Reading a nanobody interface, one replacement at a time

The target is a DUF2285 domain-containing protein from Sphingomonadaceae, possibly a single domain of it: MPCTVFEVRRLAPEASVATRYDQQHFVTYARLLSAERAGADWREAASSILLCDVDRDPDGSRQCWESHLARAHWVVGA

The starting binder is a nanobody of 114 residues: QVQLVETGGGLVQPGGSLRLSCTASGFIFSQNLMTWYRQAPGKQRELVAVILTSTGIANYTDSVRGRFTISRDNTKNMVYLQMNSLKPEDTAVYYCNVVRNTSWGQGTQVTVSS

Structure prediction before any mutation:
Amino acid sequence: MPCTVFEVRRLAPEASVATRYDQQHFVTYARLLSAERAGADWREAASSILLCDVDRDPDGSRQCWESHLARAHWVVGA
Amino acid sequence: QVQLVETGGGLVQPGGSLRLSCTASGFIFSQNLMTWYRQAPGKQRELVAVILTSTGIANYTDSVRGRFTISRDNTKNMVYLQMNSLKPEDTAVYYCNVVRNTSWGQGTQVTVSS
Repeated sequence: MPCTVFEVRRLAPEASVATRYDQQHFVTYARLLSAERAGADWREAASSILLCDVDRDPDGSRQCWESHLARAHWVVGA
Repeated sequence: QVQLVETGGGLVQPGGSLRLSCTASGFIFSQNLMTWYRQAPGKQRELVAVILTSTGIANYTDSVRGRFTISRDNTKNMVYLQMNSLKPEDTAVYYCNVVRNTSWGQGTQVTVSS
């Protein structure tokens, strides 16, 4: 089950500038960064924020979470 | 240490407008995602709007899109929330924050009642 049910792609962009996809997902990125700082488990973040079906596709969900979290960090210049 | 001070709340009639201000310090303001949240009595705090301060590009949750505008001033380390077409359901304490920060300011009360 891919993470794209609600406009979330499996992989976030890797462009050197903020893309339209990024702009459309600034709320998602803010939620991911807040969850990470609060110590949330990646499975909880992937399922509740990215709406991944972690049980059905754990590898895809992990990949989706890793790419979007990395993108969120890049967006804020971390 | 992150410090966030919210001002500008008040009592307003439905359909009215308010502009909230947030003074921020203790972090690199101009390269961050700044946020507004709100919390109505008995409810969980919910995200309302986000702005990337480096570009000024913003996004909103559906409940406020088209009515609220988040903006910033990087020279003053300030974030604003312009709230138009206010509804009773917008009644809440409003908080600004920066992503990753887990502490909250006192917030500013917005009350929309006829």

The site is mostly helical, centring on target residues Gln23 to Arg37, with Val75 and Val76 alongside. It offers nonpolar side chains such as Phe26, Val27 and Ala30 between polar ends. Numbering is sequential along each chain and follows no antibody scheme. All structures and outcomes here come from computation, and none has been measured. Each design is compared with the parent, the best design up to that point.

Q: Binder Thr35, in CDR1, grazes target Ala30, while Thr102, in CDR3, rests against target Arg37. What does T35I/T102Y do?

A: It is predicted to impair binding, and the nanobody cannot be placed with confidence. Both side chains grow, so crowding is possible, but neither replacement can be singled out.

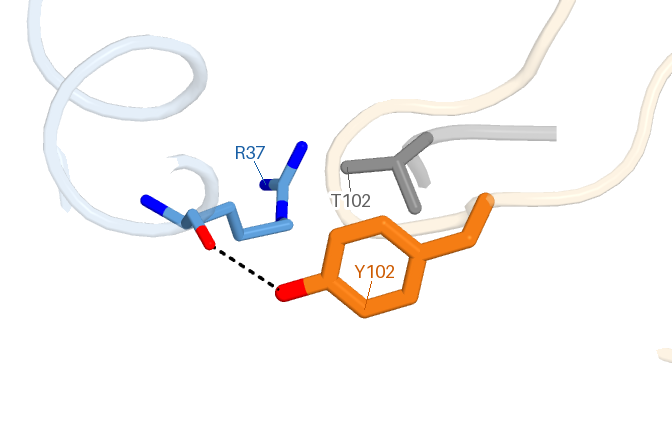
T102Y beside target Arg37, with the old side chain gray, the new one orange and target residues blue, as in all close-ups. Throughout, dashed lines are the polar contacts of just the one model drawn; the text goes by what most predictions agree on, which may be fewer bonds.

Q: Binder Asn32, also in CDR1, makes only slight contact with target Val76, as Thr35 does with target Ala30. How does N32L/T35N fare?

A: It ranks far lower, with no dependable pose. Such light contacts do not explain the drop; either residue may help shape the loop.

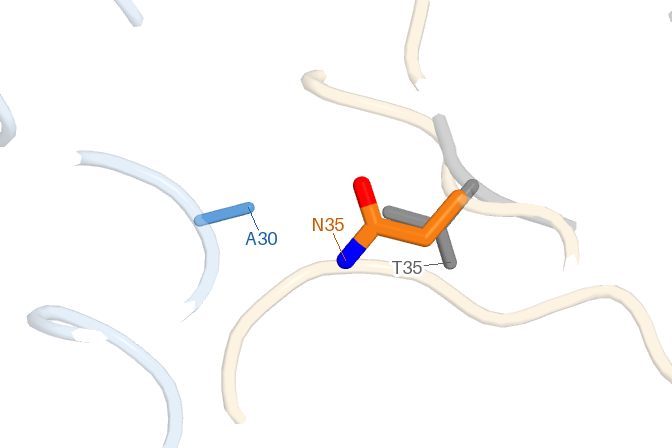
T35N near target Ala30, overlaid on the parent's pose.

Q: Binder Asn59, in CDR2, hydrogen-bonds to the backbone of target Gln23 and Gln24 and touches target Val27. What follows from N59L?

A: A large predicted loss, and the pose becomes uncertain. Leucine is close to asparagine in size but has no side-chain hydrogen-bonding groups, so it probably leaves that stretch of backbone without a partner.

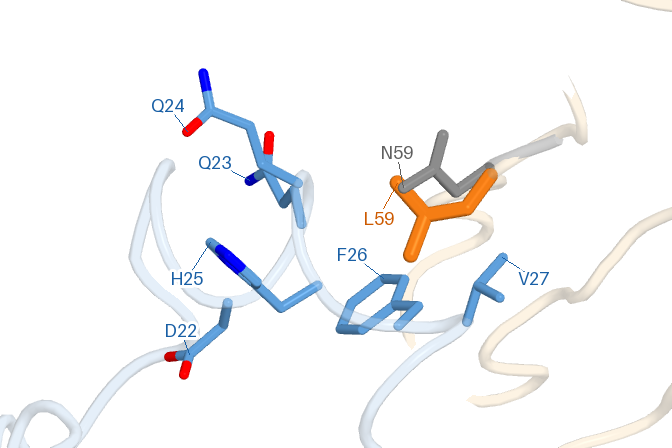
N59L near target Gln23, Gln24 and Val27, overlaid on the parent's pose.

Q: In CDR3, binder Val99 meets target Ala30 and Leu33, while Arg100 lies against target Arg37 and hydrogen-bonds to target His73. What about V99F/R100M?

A: Predicted binding is sharply reduced, and no reliable complex emerges. A phenyl ring may not fit where valine sits against the helix, though the simultaneous change at 100 leaves the cause open.

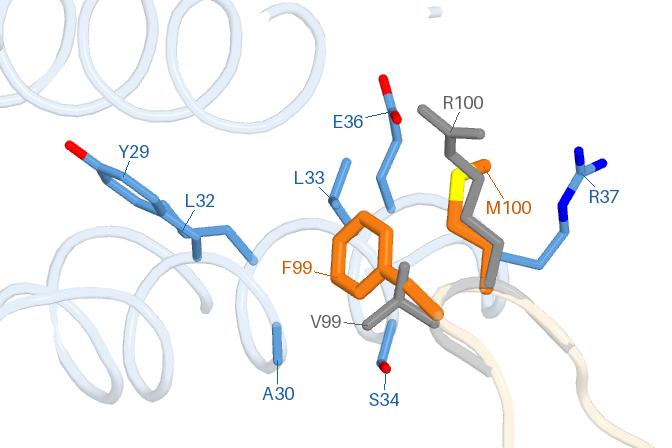
V99F/R100M near target Ala30, Leu33 and Arg37, overlaid on the parent's pose.

Q: Binder Gln31, in CDR1, just brushes target Val76. What happens with Q31L?

A: This design ranks far below the parent and has no trustworthy placement. Leucine beside valine sounds chemically agreeable, and the contacts do not account for the result.

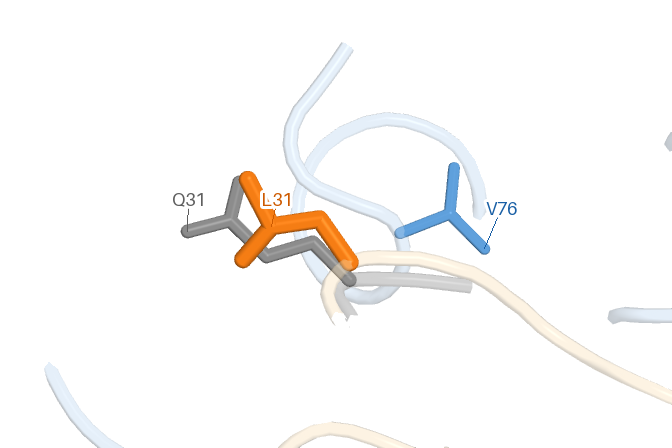
Q31L near target Val76, overlaid on the parent's pose.

Q: Binder Leu33, in CDR1, sits against target Phe26 and Val76. How does L33Y compare?

A: Predicted binding is essentially unchanged, so the parent stays. The pose shifts, and tyrosine meets target Gln23 and Phe26. Binder Thr35 and Leu47 gain contacts while Val50, Leu52 and Ile57 each lose one. The ring seems to be accommodated by trading one set of contacts for another.

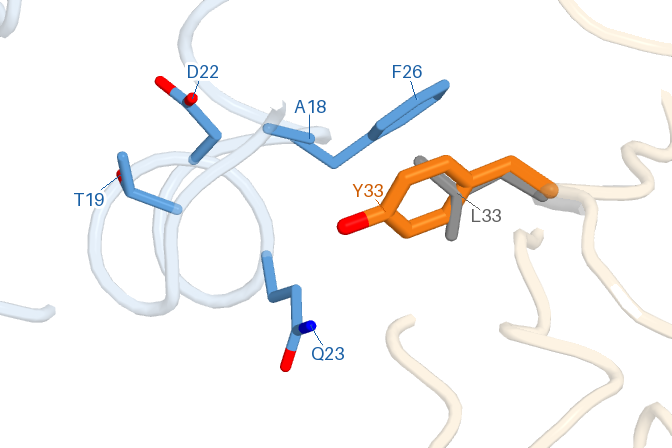
L33Y near target Gln23 and Phe26, with the parent overlaid on the new pose.

Q: Return to binder Asn59 and its bonds to the backbone of target Gln23 and Gln24. What does N59D bring?

A: It ranks about level and is not kept. Aspartate hydrogen-bonds instead to the backbone of target Phe26 and Val27 and touches both residues, while binder Leu33 picks up target Val75. A short polar side chain apparently suffices, since a carboxylate can accept bonds from backbone NH groups.

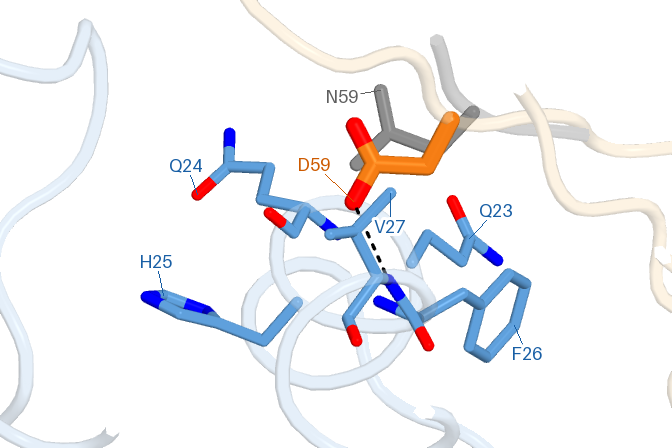
N59D beside target Gln23 to Val27.

Q: Binder Val50, in CDR2, lies against target Phe26 and Val27. Where does V50S rank?

A: Roughly even with the parent, which remains. The nanobody takes a different pose, where Ser50 hydrogen-bonds to target Gln23 through both backbone and side chain. Because the whole arrangement changes, this does not show that serine suits the original nonpolar contact.

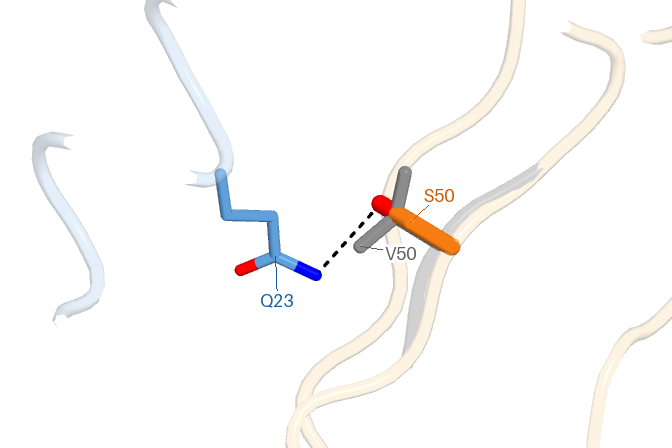
V50S near target Gln23, with the parent overlaid on the new pose.

Q: Take binder Leu33 again, against target Phe26 and Val76. What is the effect of L33T?

A: It is predicted to impair binding severely, leaving the pose unresolved. Threonine is shorter and more polar, and probably cannot span this nonpolar patch.

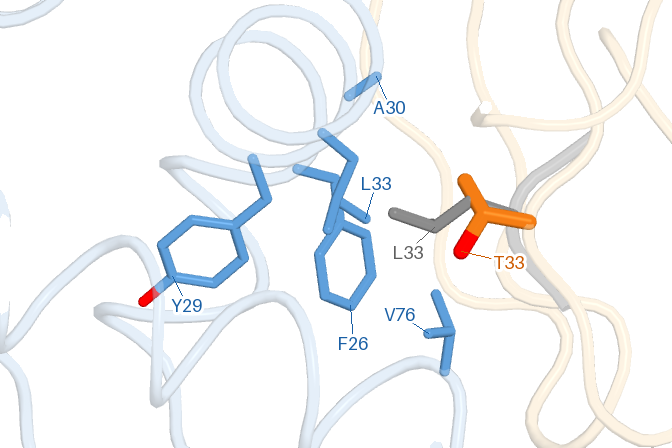
L33T near target Phe26 and Val76, overlaid on the parent's pose.

Q: Binder Ile57, in CDR2, contacts target Gln23 and Phe26. What comes of I57L?

A: A predicted gain, and this design becomes the parent. Leucine keeps both partners. Binder Ala58 adds a backbone hydrogen bond to target Gln23 and binder Leu33 reaches target Val75, although Asn59 loses touch with target Val27. Moving the side-chain branch one carbon outward may let CDR2 settle more comfortably against the helix.

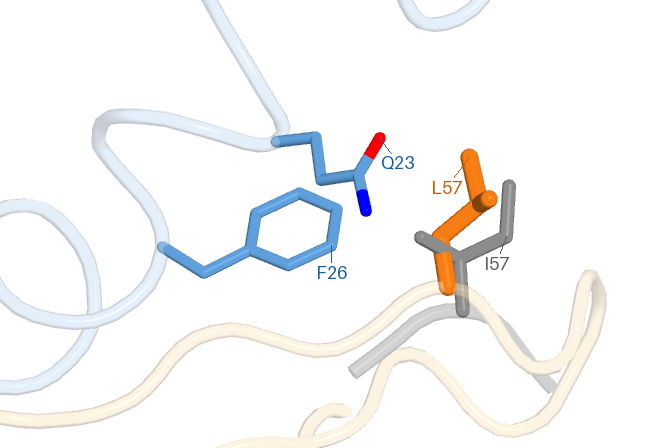
I57L beside target Gln23 and Phe26.

Q: Binder Leu57 now meets target Gln23 and Phe26, and Asn32 still skims target Val76. How does N32K/L57V do?

A: It ranks much lower, with no convincing pose. Valine shortens the reach and, like isoleucine, branches next to the backbone, while lysine brings charge near a nonpolar residue. Either could be responsible.

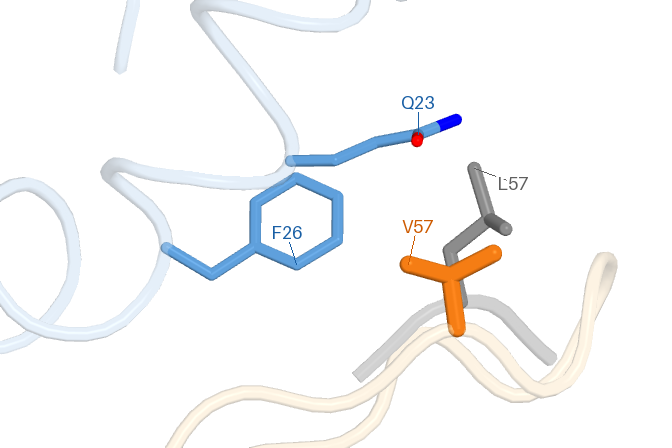
L57V beside target Gln23 and Phe26.

Q: In this parent, binder Leu33 touches target Phe26, Val75 and Val76. What does L33M change?

A: Predicted binding is improved, and Met33 is carried forward with Leu57. Methionine keeps target Phe26 and Val76 and exchanges Val75 for Ala30, while binder Val99 gains target Val76. A flexible, unbranched nonpolar chain plausibly follows the surface between these helices better.

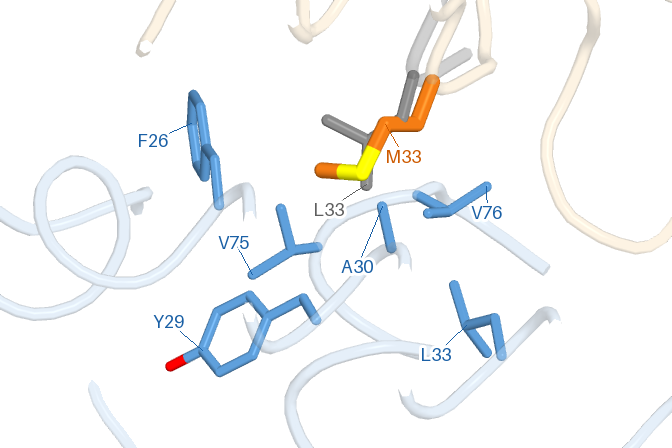
L33M among target Phe26, Ala30, Val75 and Val76.

Q: Binder Met33 lies against target Phe26, Ala30 and Val76. And with M33F?

A: The design falls far below its parent, and its placement is unreliable. A rigid ring may not fit the space methionine occupies. Tyrosine was tolerated here, but in an earlier parent and with a shifted pose.

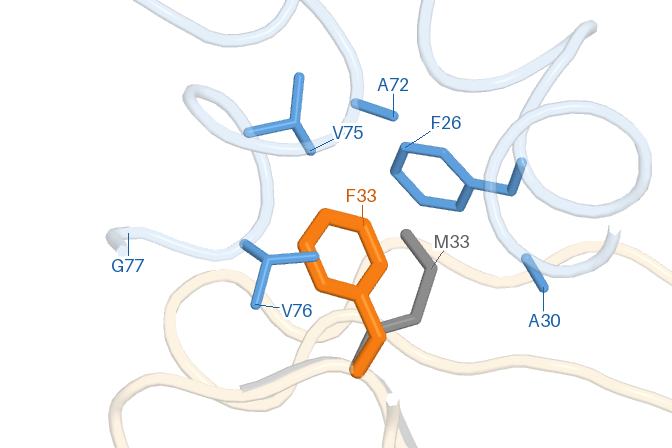
M33F near target Phe26, Ala30 and Val76, overlaid on the parent's pose.

Q: Binder Asn59 bonds to the backbone of target Gln23 and Gln24, and Val99 contacts target Ala30, Leu33 and Val76. What does N59Y/V99I yield?

A: A large predicted loss. In a different pose, Tyr59 only grazes target Phe6, Gln23, Gln24 and Val27, and Ile99 moves to target Phe26. Losing the backbone bonds is a likely contributor, though the replacements cannot be separated.

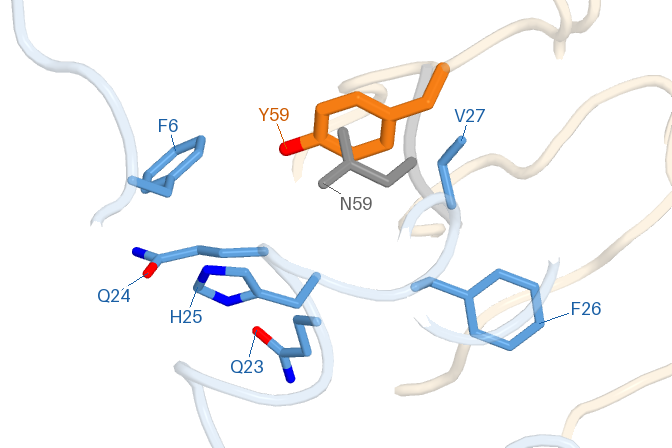
N59Y near target Phe6, Gln23, Gln24 and Val27.

Q: With binder Asn59 holding the same backbone at target Gln23 and Gln24, how does N59K fare?

A: Predicted binding is greatly reduced, and no pose is well supported. Lysine is polar, but long and unable to accept hydrogen bonds through its charged tip. Together with the leucine and aspartate results, this suggests a need for a short acceptor.

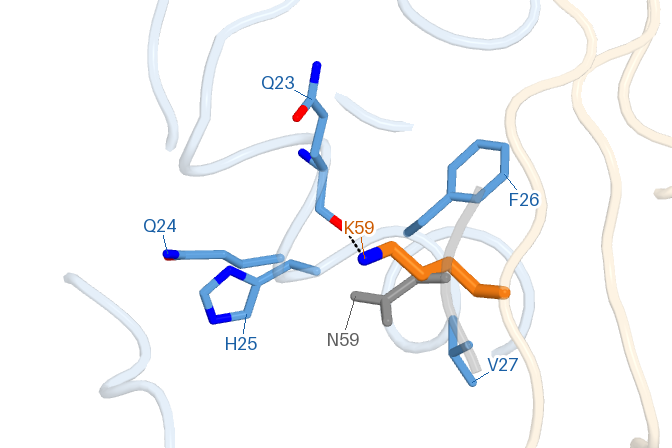
N59K beside target Gln23 to Val27.

Q: Binder Ala58, in CDR2, hydrogen-bonds through its backbone to target Gln23. What results from A58L?

A: It ranks far lower, with the docking left uncertain. Leucine has the same backbone groups, so the contact alone does not explain this; its bulk may disturb the local shape of CDR2.

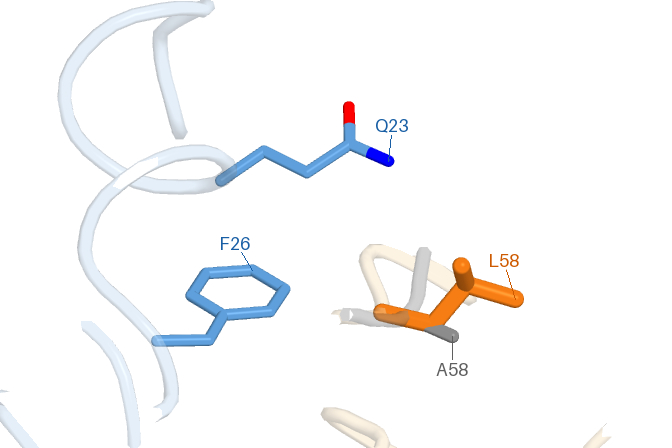
A58L near target Gln23 and Phe26, overlaid on the parent's pose.

Q: Binder Ile28, in CDR1, has no steady target contact. Binder Arg100 rests against target Arg37, makes a backbone hydrogen bond to it, and also bonds to target His73. What does I28T/R100S do?

A: It is predicted to improve binding, and both replacements are kept. Thr28 still has no steady contact. Ser100 gives up the earlier hydrogen bonds for one to the backbone of target Leu33 and stays against Arg37, while binder Thr61 gains target Val27. Removing a positive charge beside Arg37 may help, but neither replacement is tested alone.

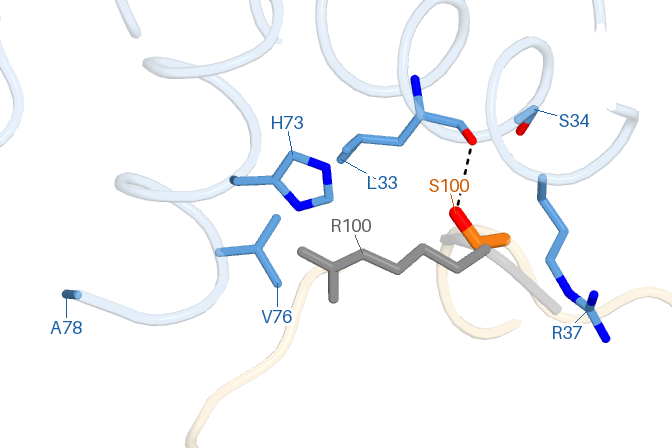
R100S near target Leu33, Arg37 and His73.

The best design overall carries I28T/L33M/I57L/R100S and ranks far higher than the start, with a moderately confident predicted interface. Its sequence is: QVQLVETGGGLVQPGGSLRLSCTASGFTFSQNMMTWYRQAPGKQRELVAVILTSTGLANYTDSVRGRFTISRDNTKNMVYLQMNSLKPEDTAVYYCNVVSNTSWGQGTQVTVSS

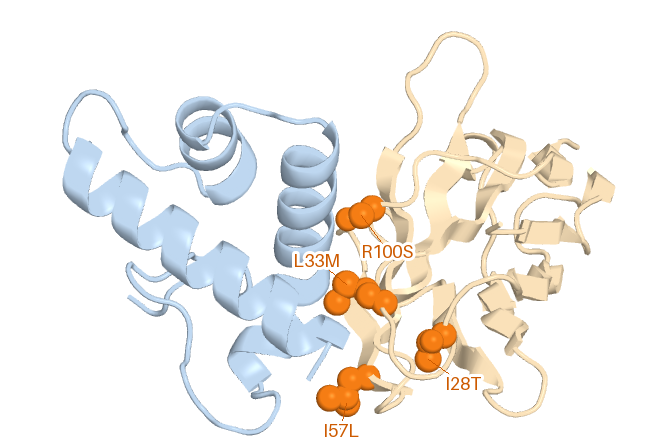
The final complex, with the target pale blue, the binder pale orange and side chains that differ from the start as orange spheres.

So what does this target want? The predictions favor nonpolar cover over target Phe26, Val27, Ala30, Val75 and Val76, supplied by binder Met33, Val50, Leu52, Leu57, Val99 and framework Leu47, with Thr61 alongside. Shape appears to matter as much as hydrophobicity: flexible methionine is preferred at 33, and leucine over isoleucine at 57.

At the polar ends, they favor small residues that hydrogen-bond: Ala58 through its backbone to target Gln23, asparagine or aspartate at 59 to the nearby target backbone, and, less certainly, serine at 100 to the backbone of target Leu33.

They argue against threonine or phenylalanine at binder position 33, leucine or lysine at 59, and leucine at 31 or 58. Replacements at 32, 35, 99 and 102 lose only in pairs, so those positions call for caution without a firm rule.